The target is an NlpC/P60 domain-containing protein from Enterobacteriaceae.

Target sequence: MEWNKEAAIRLINARAGTRSQHACARYTREAIAAGGIRLDTTNLAKNYGSLLERAGFVKLWPGETILEGDVIVIQGITANEAGHMAMFNGSFWVSDFRQSKDIYPGPGYRKARPAYQIYRMK

Starting binder: MKTLKERLKELFKEKYGEPIDESGMLLAAKVDGEDAMVAVDANIVLVLYKGKLYEANRLDGDTPESFEISFEIDGKTYTATVNYDNEQ

Modelled complex:
Amino acid sequence: MEWNKEAAIRLINARAGTRSQHACARYTREAIAAGGIRLDTTNLAKNYGSLLERAGFVKLWPGETILEGDVIVIQGITANEAGHMAMFNGSFWVSDFRQSKDIYPGPGYRKARPAYQIYRMK
Amino acid sequence: MKTLKERLKELFKEKYGEPIDESGMLLAAKVDGEDAMVAVDANIVLVLYKGKLYEANRLDGDTPESFEISFEIDGKTYTATVNYDNEQ
């Protein structure tokens, strides 16, 4: 099945709320599915990296230009936290809400700066 | 005199170096019968309870109406139900 990033971006843009909904991984996964790619699931956003790779996404190098359709996976601030996942829509990182500032979804993440990896379907 | 909301906003900014995002939430709650205030920003949960700030875990089992949190004071676990309708 062909990757349709435009369909993925349309869905995630349409669904994003104004506030975090504790659903970042599900919203991002469902957007990827709207683009034609079914991911296996896991309970925590931070664990989606390997599932993205199994589906054909590849890791970006540090410093690569971010493009629409790219997916970020961010580790948790502590070992017990879920982490974060979002898709770049060309201007913003979006999941269950649109991030107004940067790759990190809020002040706690921006202070802690946990590790992250960006993925692309090439 | 500062409200719990105002005090939690101050403590949040002090802890993280910037104010809560517009996408975050401040919600009134009861913890062990006492008024408390909860800040949620992405997956981060803070609870202002009896004048002190605690980091809390968001428990599984959210509903459209509410979610549950837990935190510890001196080894004792406290839990609370946080209702989205109590957003401040």
């Amino acid at each position: 099945m062909e990757w349709n990033k435009e369909a993925a971006i349309r869905l995630i843009n349409a669904r994003a709320g104004t506030r975090s909904q504790h659903a970042c991984a599900r919203y991002t996964r469902e957007a990827i599915a709207a683009g034609g790619i079914r991911l296996d699931t896991t309970n925590l956003a931070k664990n989606y990296g390997s599932l993205l790779e199994r589906a054909g996404f590849v890791k970006l190098w540090p410093g690569e230009t971010i493009l629409e359709g790219d997916v970020i996976v961010i580790q948790g601030i502590t070992a017990n936290e879920a982490g974060h996942m979002a898709m770049f829509n060309g201007s913003f990182w979006v999941s269950d809400f649109r991030q107004s500032k940067d790759i990190y979804p809020g002040p706690g993440y921006r202070k802690a700066r946990p590790a992250y990896q960006i993925y692309r379907m090439k | 005199m500062k409200t719990l909301k105002e005090r939690l906003k101050e403590l949040f900014k002090e802890k993280y170096g910037e104010p809560i995002d517009e996408s975050g939430m401040l919600l009134a709650a009861k913890v062990d019968g006492e008024d408390a205030m909860v800040a949620v920003d992405a997956n981060i949960v803070l609870v202002l309870y009896k004048g002190k700030l605690y980091e809390a875990n968001r428990l599984d089992g959210d509903t459209p109406e509410s979610f549950e949190i837990s935190f510890e004071i001196d080894g004792k676990t406290y839990t609370a139900t946080v209702n989205y309708d109590n957003e401040q």

None of these binders has been made or tested, so every structure and binding effect here is a prediction.

## Mutant 1: E22S

The binder's Glu22, in a loop, only grazes the target's Thr18 and Arg19. What does a smaller, neutral serine do?

Result: Predicted binding is improved, and E22S becomes the running best. Ser22 is just as peripheral, so the benefit may be indirect. The binder's Asp41 shifts from target Pro107 to Gly106 and hydrogen-bonds to the Gly108 backbone, while binder Asp21 loses its salt bridge to Lys101.

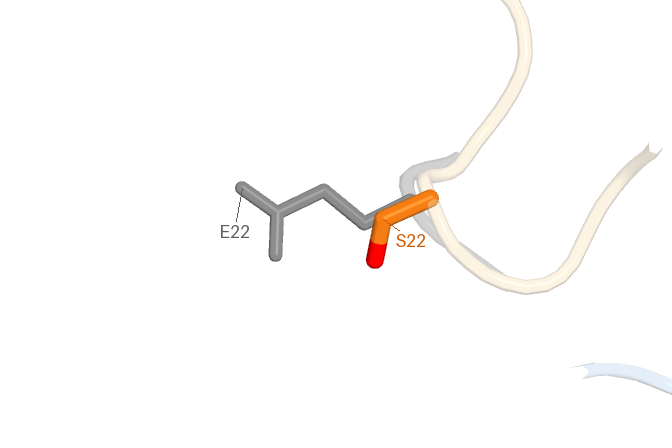
E22S, with no target residue close enough to draw; close-ups show old side chains in gray, new ones in orange and target residues in blue. Dashes in these pictures mark polar contacts in a single prediction; the discussion ignores those that don't recur across predictions.

## Mutant 2: Y16T, E18R, I44F

Binder Tyr16 rests on target Pro107, Gly108 and Lys111, Glu18 forms salt bridges with Lys101 and Arg110, and Ile44 contacts Ile77, Gly108 and Tyr109. What if all three change?

Result: The mutant ranks far lower, with no reliable binding pose. Arg18 would face positive charges, Thr16 covers less surface and Phe44 needs more room, but their effects cannot be separated.

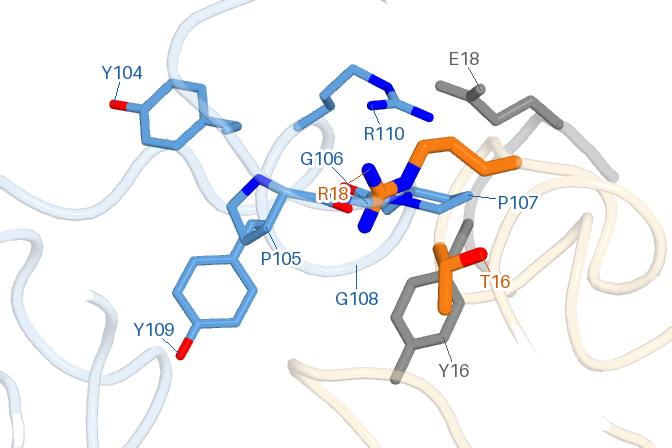
E18R and Y16T overlaid on the earlier pose, near target residues Tyr104 to Arg110.

## Mutant 3: V38L

Val38, in the binder's second strand, has no consistent target contact. How does leucine compare?

Result: The swap is predicted to be tolerated, and the running best keeps valine. Leu38 also stays off the target, which probably explains why this conservative change matters little.

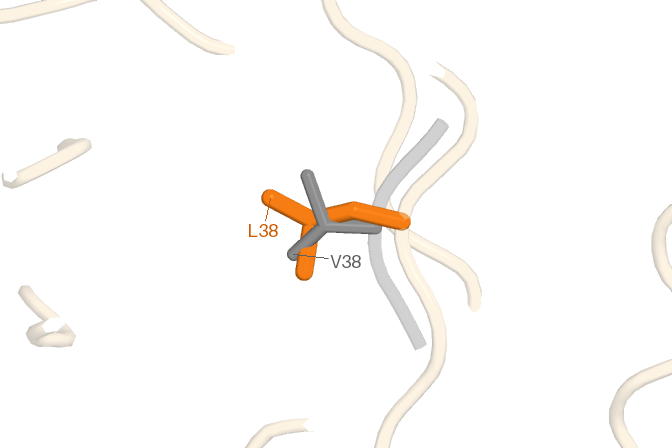
V38L, with no target residue within drawing range.

## Mutant 4: E18Q, M25P, I44T

Binder Glu18 pairs with target Lys101 and Arg110, Met25 lies against Arg19, and Ile44 sits by Ile77 and Tyr109. What do these three swaps bring?

Result: The predicted effect is strongly negative, and the binder cannot be placed with confidence. Losing a charge, putting proline in a strand and making a hydrophobic contact polar could each contribute.

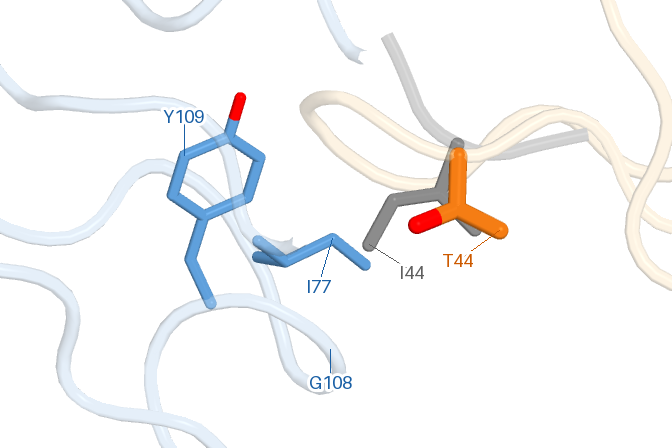
I44T overlaid on the earlier pose, with target Ile77, Gly108 and Tyr109.

## Mutant 5: Y16D

From the binder's first helix, Tyr16 covers target Pro107, Gly108 and Lys111. What happens with aspartate?

Result: Y16D is predicted to be severely damaging, leaving no dependable pose. Aromatic rings pack well against proline and the exposed backbone of glycine. Aspartate, like the earlier threonine, probably offers too little surface.

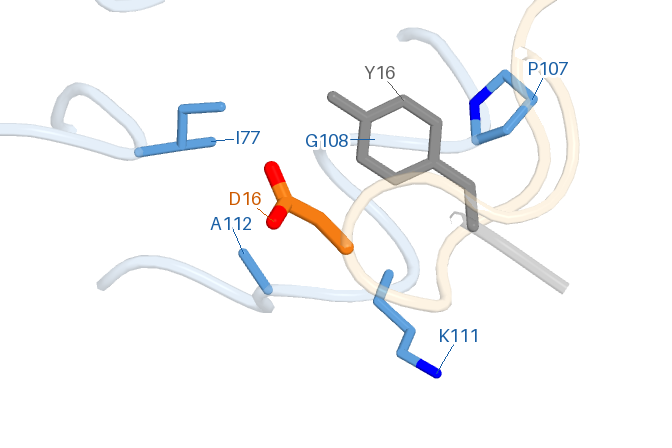
Y16D overlaid on the earlier pose, with target Pro107, Gly108 and Lys111.

## Mutant 6: E18Y

The binder's loop residue Glu18 touches target Pro107 and bridges to Lys101 and Arg110. How does tyrosine fare there?

Result: Predicted binding is sharply reduced, and no convincing pose emerges. This swap isolates position 18 and suggests that the basic patch needs a negative partner, which arginine and glutamine also fail to supply.

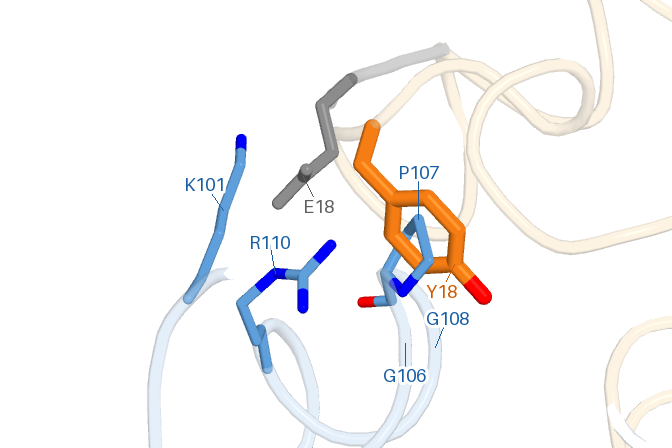
E18Y overlaid on the earlier pose, with target Lys101, Pro107 and Arg110.

## Mutant 7: S23H

Binder Ser23, in a loop, touches target Phe97 and shares a backbone hydrogen bond with Ser20. What does histidine change?

Result: It ranks lower. His23 contacts target Arg19 and Phe97 and hydrogen-bonds to the Pro105 backbone, but the Ser20 bond disappears. Binder Asp41 also lets go of Gly106 and Gly108, so the larger ring may displace its surroundings at a cost that new contacts do not repay.

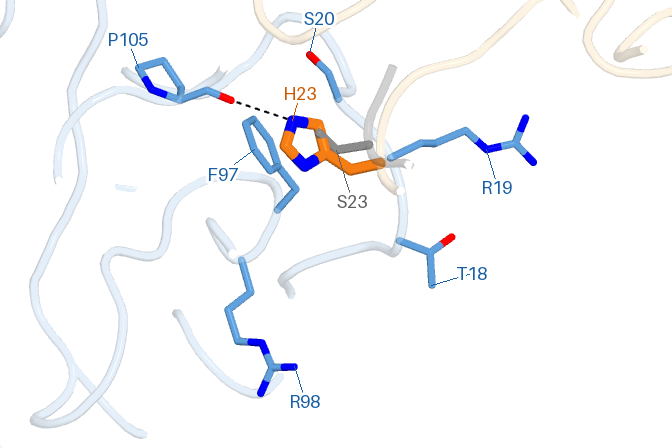
S23H, with target Arg19, Ser20, Phe97 and Pro105.

## Mutant 8: S22D, D41E, A42Q

Binder Ser22 skims target Thr18 and Arg19, Asp41 holds Gly106 and Gly108, and Ala42 meets Pro105 and Tyr109. What if each side chain grows?

Result: The modelled interface deteriorates badly, with no trustworthy pose. Glu41 keeps the charge but reaches farther, and Gln42 adds bulk. Crowding is plausible, though no single swap can be blamed.

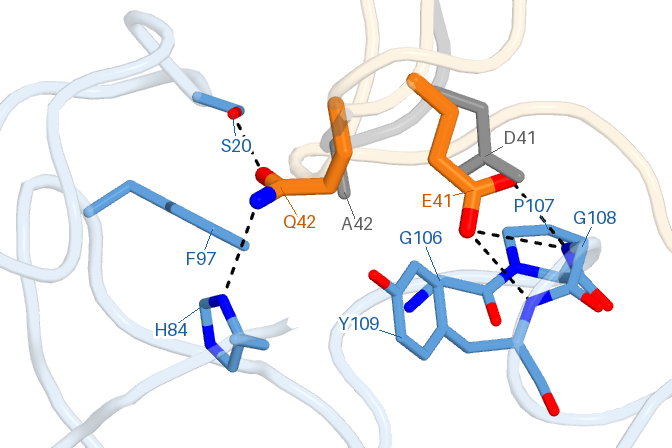
A42Q and D41E, with target Ser20, Phe97 and Gly106 to Tyr109.

## Mutant 9: F12L, D41S, D62K

Binder Phe12 leans on target Pro107, Asp41 bonds to the Gly108 backbone, and Asp62 brushes His22. How does this combination do?

Result: It ranks far lower and has no well-defined pose. Losing either an aromatic ring or a hydrogen-bonding carboxylate could weaken the hold around target Pro107, and a role for Lys62 cannot be excluded.

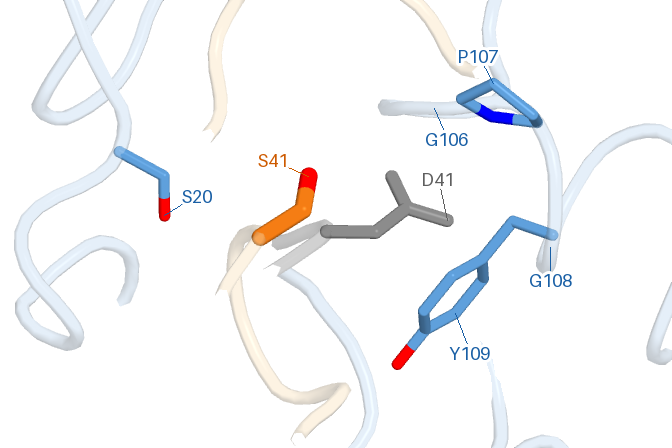
D41S overlaid on the earlier pose, with target Ser20 and Gly106 to Tyr109.

## Mutant 10: K15E, N43Y, E55H

Binder Asn43 hydrogen-bonds to target His22 and the Gly83 backbone, while Lys15 and Glu55 only graze Lys111 and Thr78, respectively. What follows from replacing them?

Result: Predicted binding is reduced. Tyr43 contacts target His22, Cys24, Asn80, Pro105 and Tyr109 and hydrogen-bonds to His84. Glu15 makes a backbone hydrogen bond to Lys111, and His55 has no lasting contact. However, the binder's bonds to Gly83, Ser20 and Gly108 vanish, perhaps outweighing the extra packing.

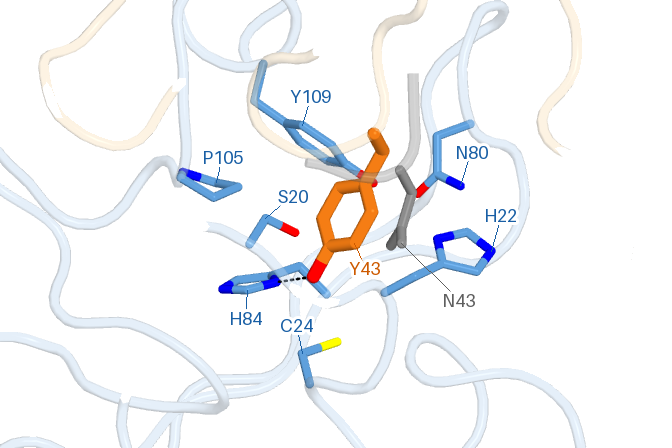
N43Y, with target His22, Asn80, His84 and Tyr109.

## Mutant 11: A28P

Ala28, in the binder's first strand, makes no regular contact with the target. What does proline do here?

Result: The swap is predicted to be advantageous and joins E22S in the running best. Pro28 stays off the target too. Binder Asn43 gains packing and a backbone hydrogen bond with Asn80, and Lys15 bonds to Lys111, while Tyr16, Ser23 and Asp41 give up contacts. Proline may subtly reshape the binder, but the contacts offer no clear explanation.

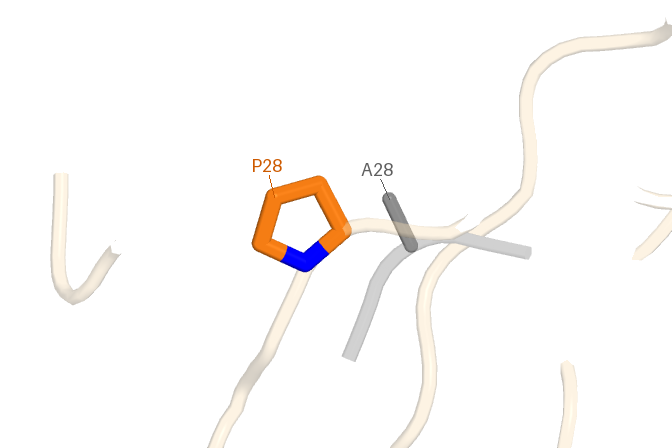
A28P, with no target residue near enough to show.

## Mutant 12: D41R

In the running best, binder Asp41 now only lightly touches target Pro105, Gly106 and Pro107. What about arginine?

Result: The predicted effect is strongly negative, and the pose becomes uncertain. A long, positive side chain may suit neither the space nor the nearby target Arg110. Light contact need not mean that a position is free to vary.

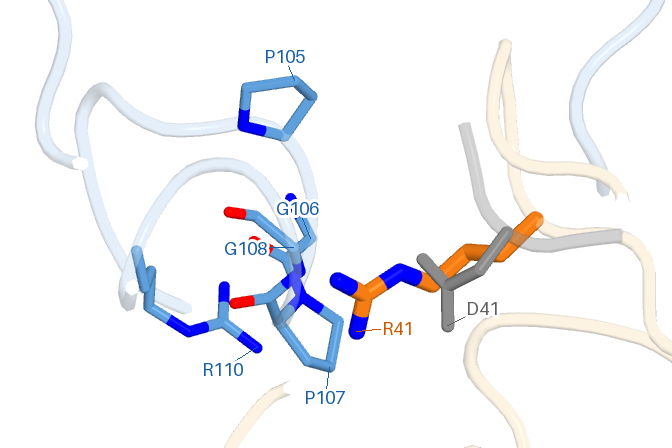
D41R overlaid on the earlier pose, with target Pro105 to Gly108 and Arg110.

## Mutant 13: I20L, G24Q, N57Y

Among these binder loop residues, Ile20 grazes target Pro107, while Gly24 and Asn57 have no consistent contact. What do the swaps do together?

Result: The modelled interface improves greatly, and all three enter the running best. Gln24 packs against target Pro107, whereas Leu20 and Tyr57 make no stable contact. Binder Tyr16 regains Lys111, Asp41 regains Gly106, and Glu18 packs against Arg110. Meanwhile Asp21 releases Pro107 and Arg110, and Lys15 loses its bond. Gln24 is a plausible contributor, but it is never tested alone.

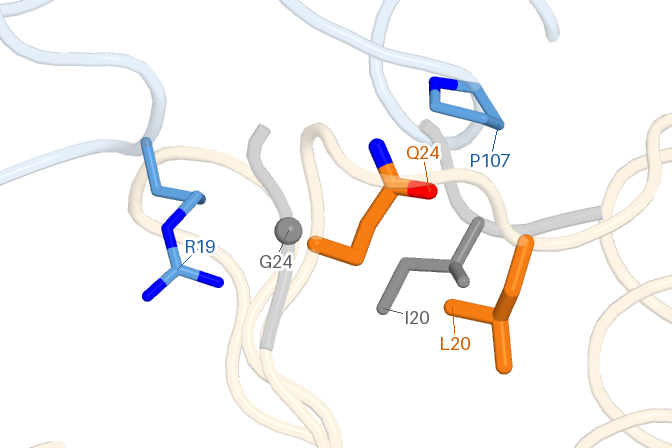
G24Q and I20L, with target Arg19 and Pro107.

## Mutant 14: E18V, N43K, D62T

Binder Glu18 pairs with target Lys101 and Arg110, Asn43 hydrogen-bonds to Asn80, Gly83 and Tyr109, and Asp62 skims His22. How does this trio compare?

Result: Predicted binding is greatly reduced, with no credible pose. Valine cannot form salt bridges, and lysine is unlikely to reproduce asparagine's bonding geometry, so either could be responsible.

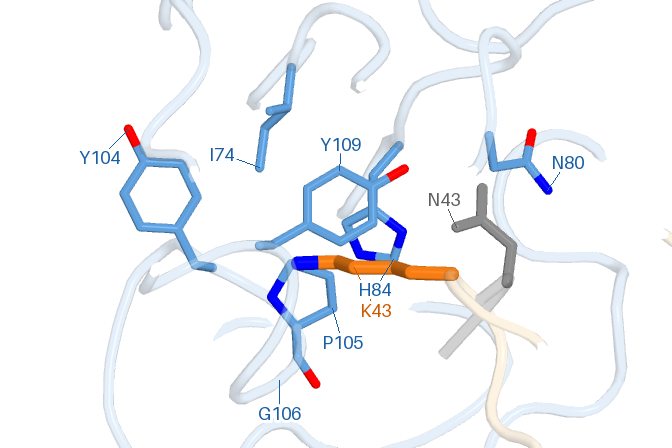
N43K overlaid on the earlier pose, with target Asn80, His84 and Tyr109.

## Mutant 15: A42L

Binder Ala42, in a loop, touches target Pro105 and makes a backbone hydrogen bond with Ser20. What does leucine's extra bulk do?

Result: The mutant ranks far lower and cannot be positioned reliably. Together with the earlier glutamine, this suggests room for only a small side chain.

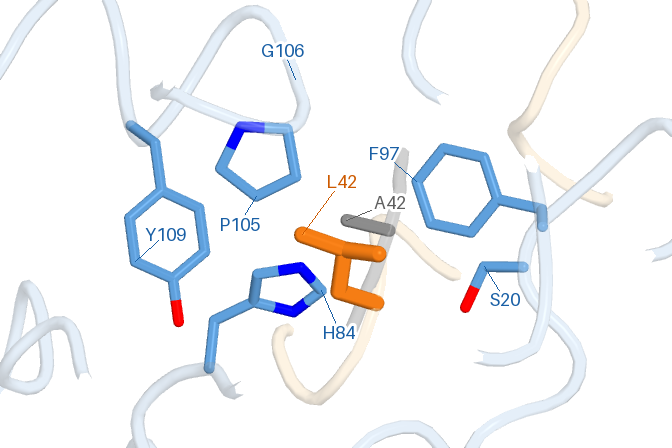
A42L, with target Ser20, His84, Phe97, Pro105 and Tyr109.

## Mutant 16: E87R

Near the binder's C-terminus, Glu87 forms a salt bridge with target Arg19. What happens when its charge is reversed?

Result: The swap is predicted to be damaging, though the binder still docks. Arg87 makes no lasting target contact, probably because attraction to Arg19 has become repulsion.

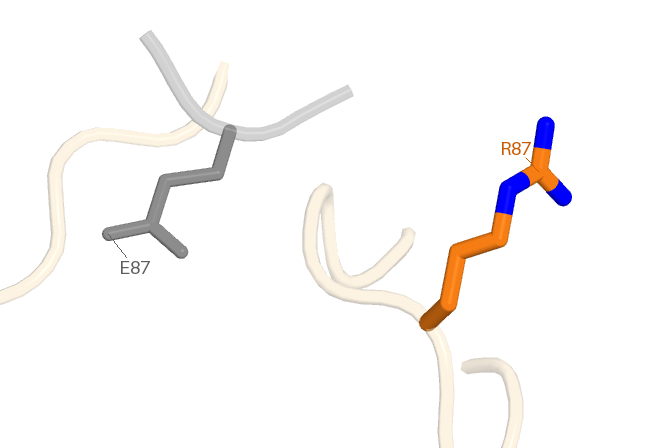
E87R with the earlier binder overlaid on the new pose, and no target residue close enough to draw.

## Mutant 17: K15D

Lys15, in the binder's first helix, only brushes target Lys111. How does aspartate fare?

Result: The modelled interface deteriorates sharply, leaving no clear pose. The contacts do not explain this, and mutant 10 still docks with glutamate here. Aspartate is a poorer helix former and might unsettle the helix carrying Phe12 and Tyr16.

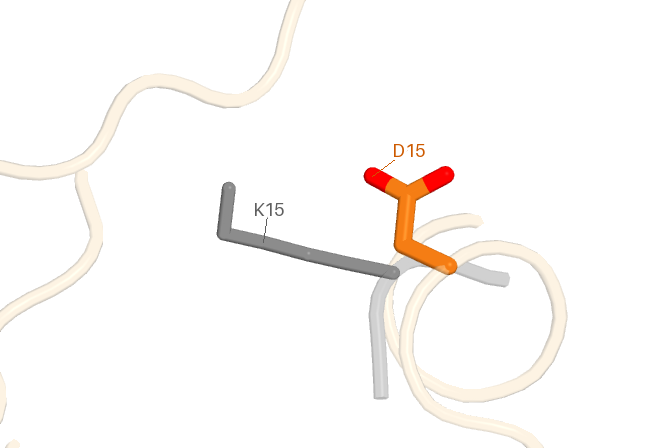
K15D, with no target residue within drawing range.

## Mutant 18: D41G

Binder Asp41 again contacts target Gly106 and hydrogen-bonds to the Gly108 backbone. What if its side chain is removed?

Result: D41G is predicted to be highly damaging, with no settled pose. Glutamate, serine and arginine also appear only in much lower-ranked mutants, suggesting that both aspartate's length and its charge matter.

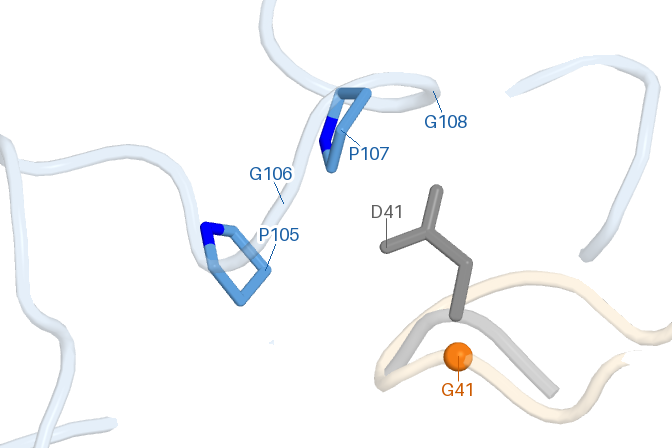
D41G overlaid on the earlier pose, with target Pro105 to Gly108.

## Mutant 19: I44F, R58A, E87K

Binder Ile44 nestles among target Ile77, Ala79, Gly108 and Tyr109, Arg58 lies against His22, and Glu87 pairs with Arg19. What do these swaps add up to?

Result: The mutant ranks far lower, without a reliable pose. Reversing the charge at 87 is already unfavorable with arginine, and crowding by Phe44 or lost packing at 58 may deepen the loss.

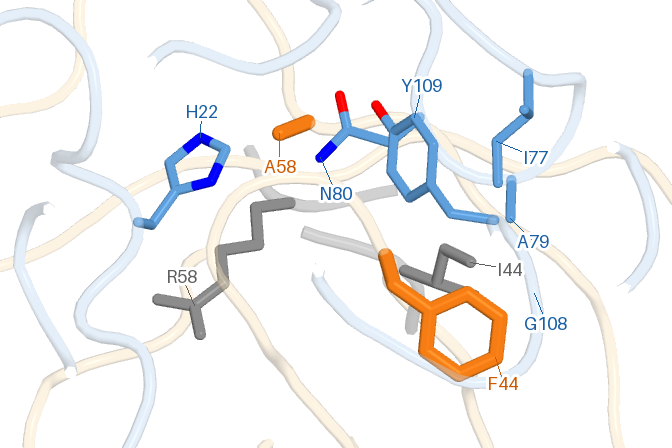
I44F and R58A overlaid on the earlier pose, with target His22, Ile77, Ala79 and Tyr109.

## What the predictions favor

The best design is mutant 13, carrying I20L, E22S, G24Q, A28P and N57Y. It ranks far higher than the start and has a confidently predicted interface.

Final binder: MKTLKERLKELFKEKYGEPLDSSQMLLPAKVDGEDAMVAVDANIVLVLYKGKLYEAYRLDGDTPESFEISFEIDGKTYTATVNYDNEQ

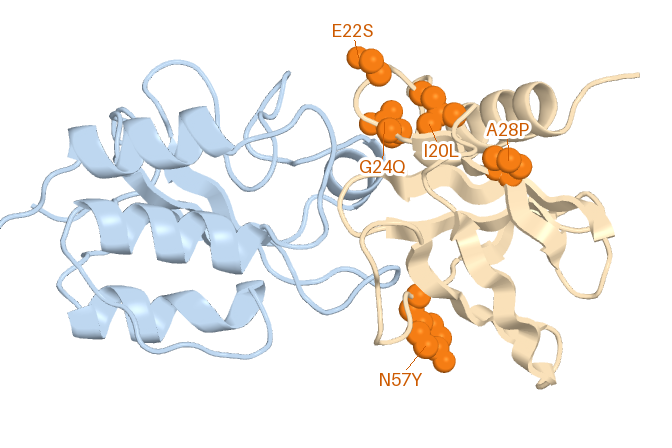
The final complex, with the target in pale blue, the binder in pale orange and side chains that differ from the start as orange spheres.

The predictions favor a binder that wraps the target's Pro105 to Lys111 stretch. Binder Phe12, Tyr16 and Gln24 cover Pro107, with single-swap support for the aromatic ring at 16. Acidic side chains at binder positions 18 and 87 meet the target's positive charges, Lys101 and Arg110 for the first and Arg19 for the second.

Binder positions 41 to 44 appear to need a close fit: aspartate for the target's Gly108 backbone, a small alanine beside Pro105, asparagine bonding to Asn80, Gly83 and Tyr109, and isoleucine against Ile77 and Tyr109. The evidence for 43 and 44 comes only from combined swaps.

The predictions argue against removing those acidic groups, adding bulk at binder position 42, or placing histidine at 23 or aspartate at 15 or 16. The gains come from positions that previously had little or no target contact, with the central side chains left in place.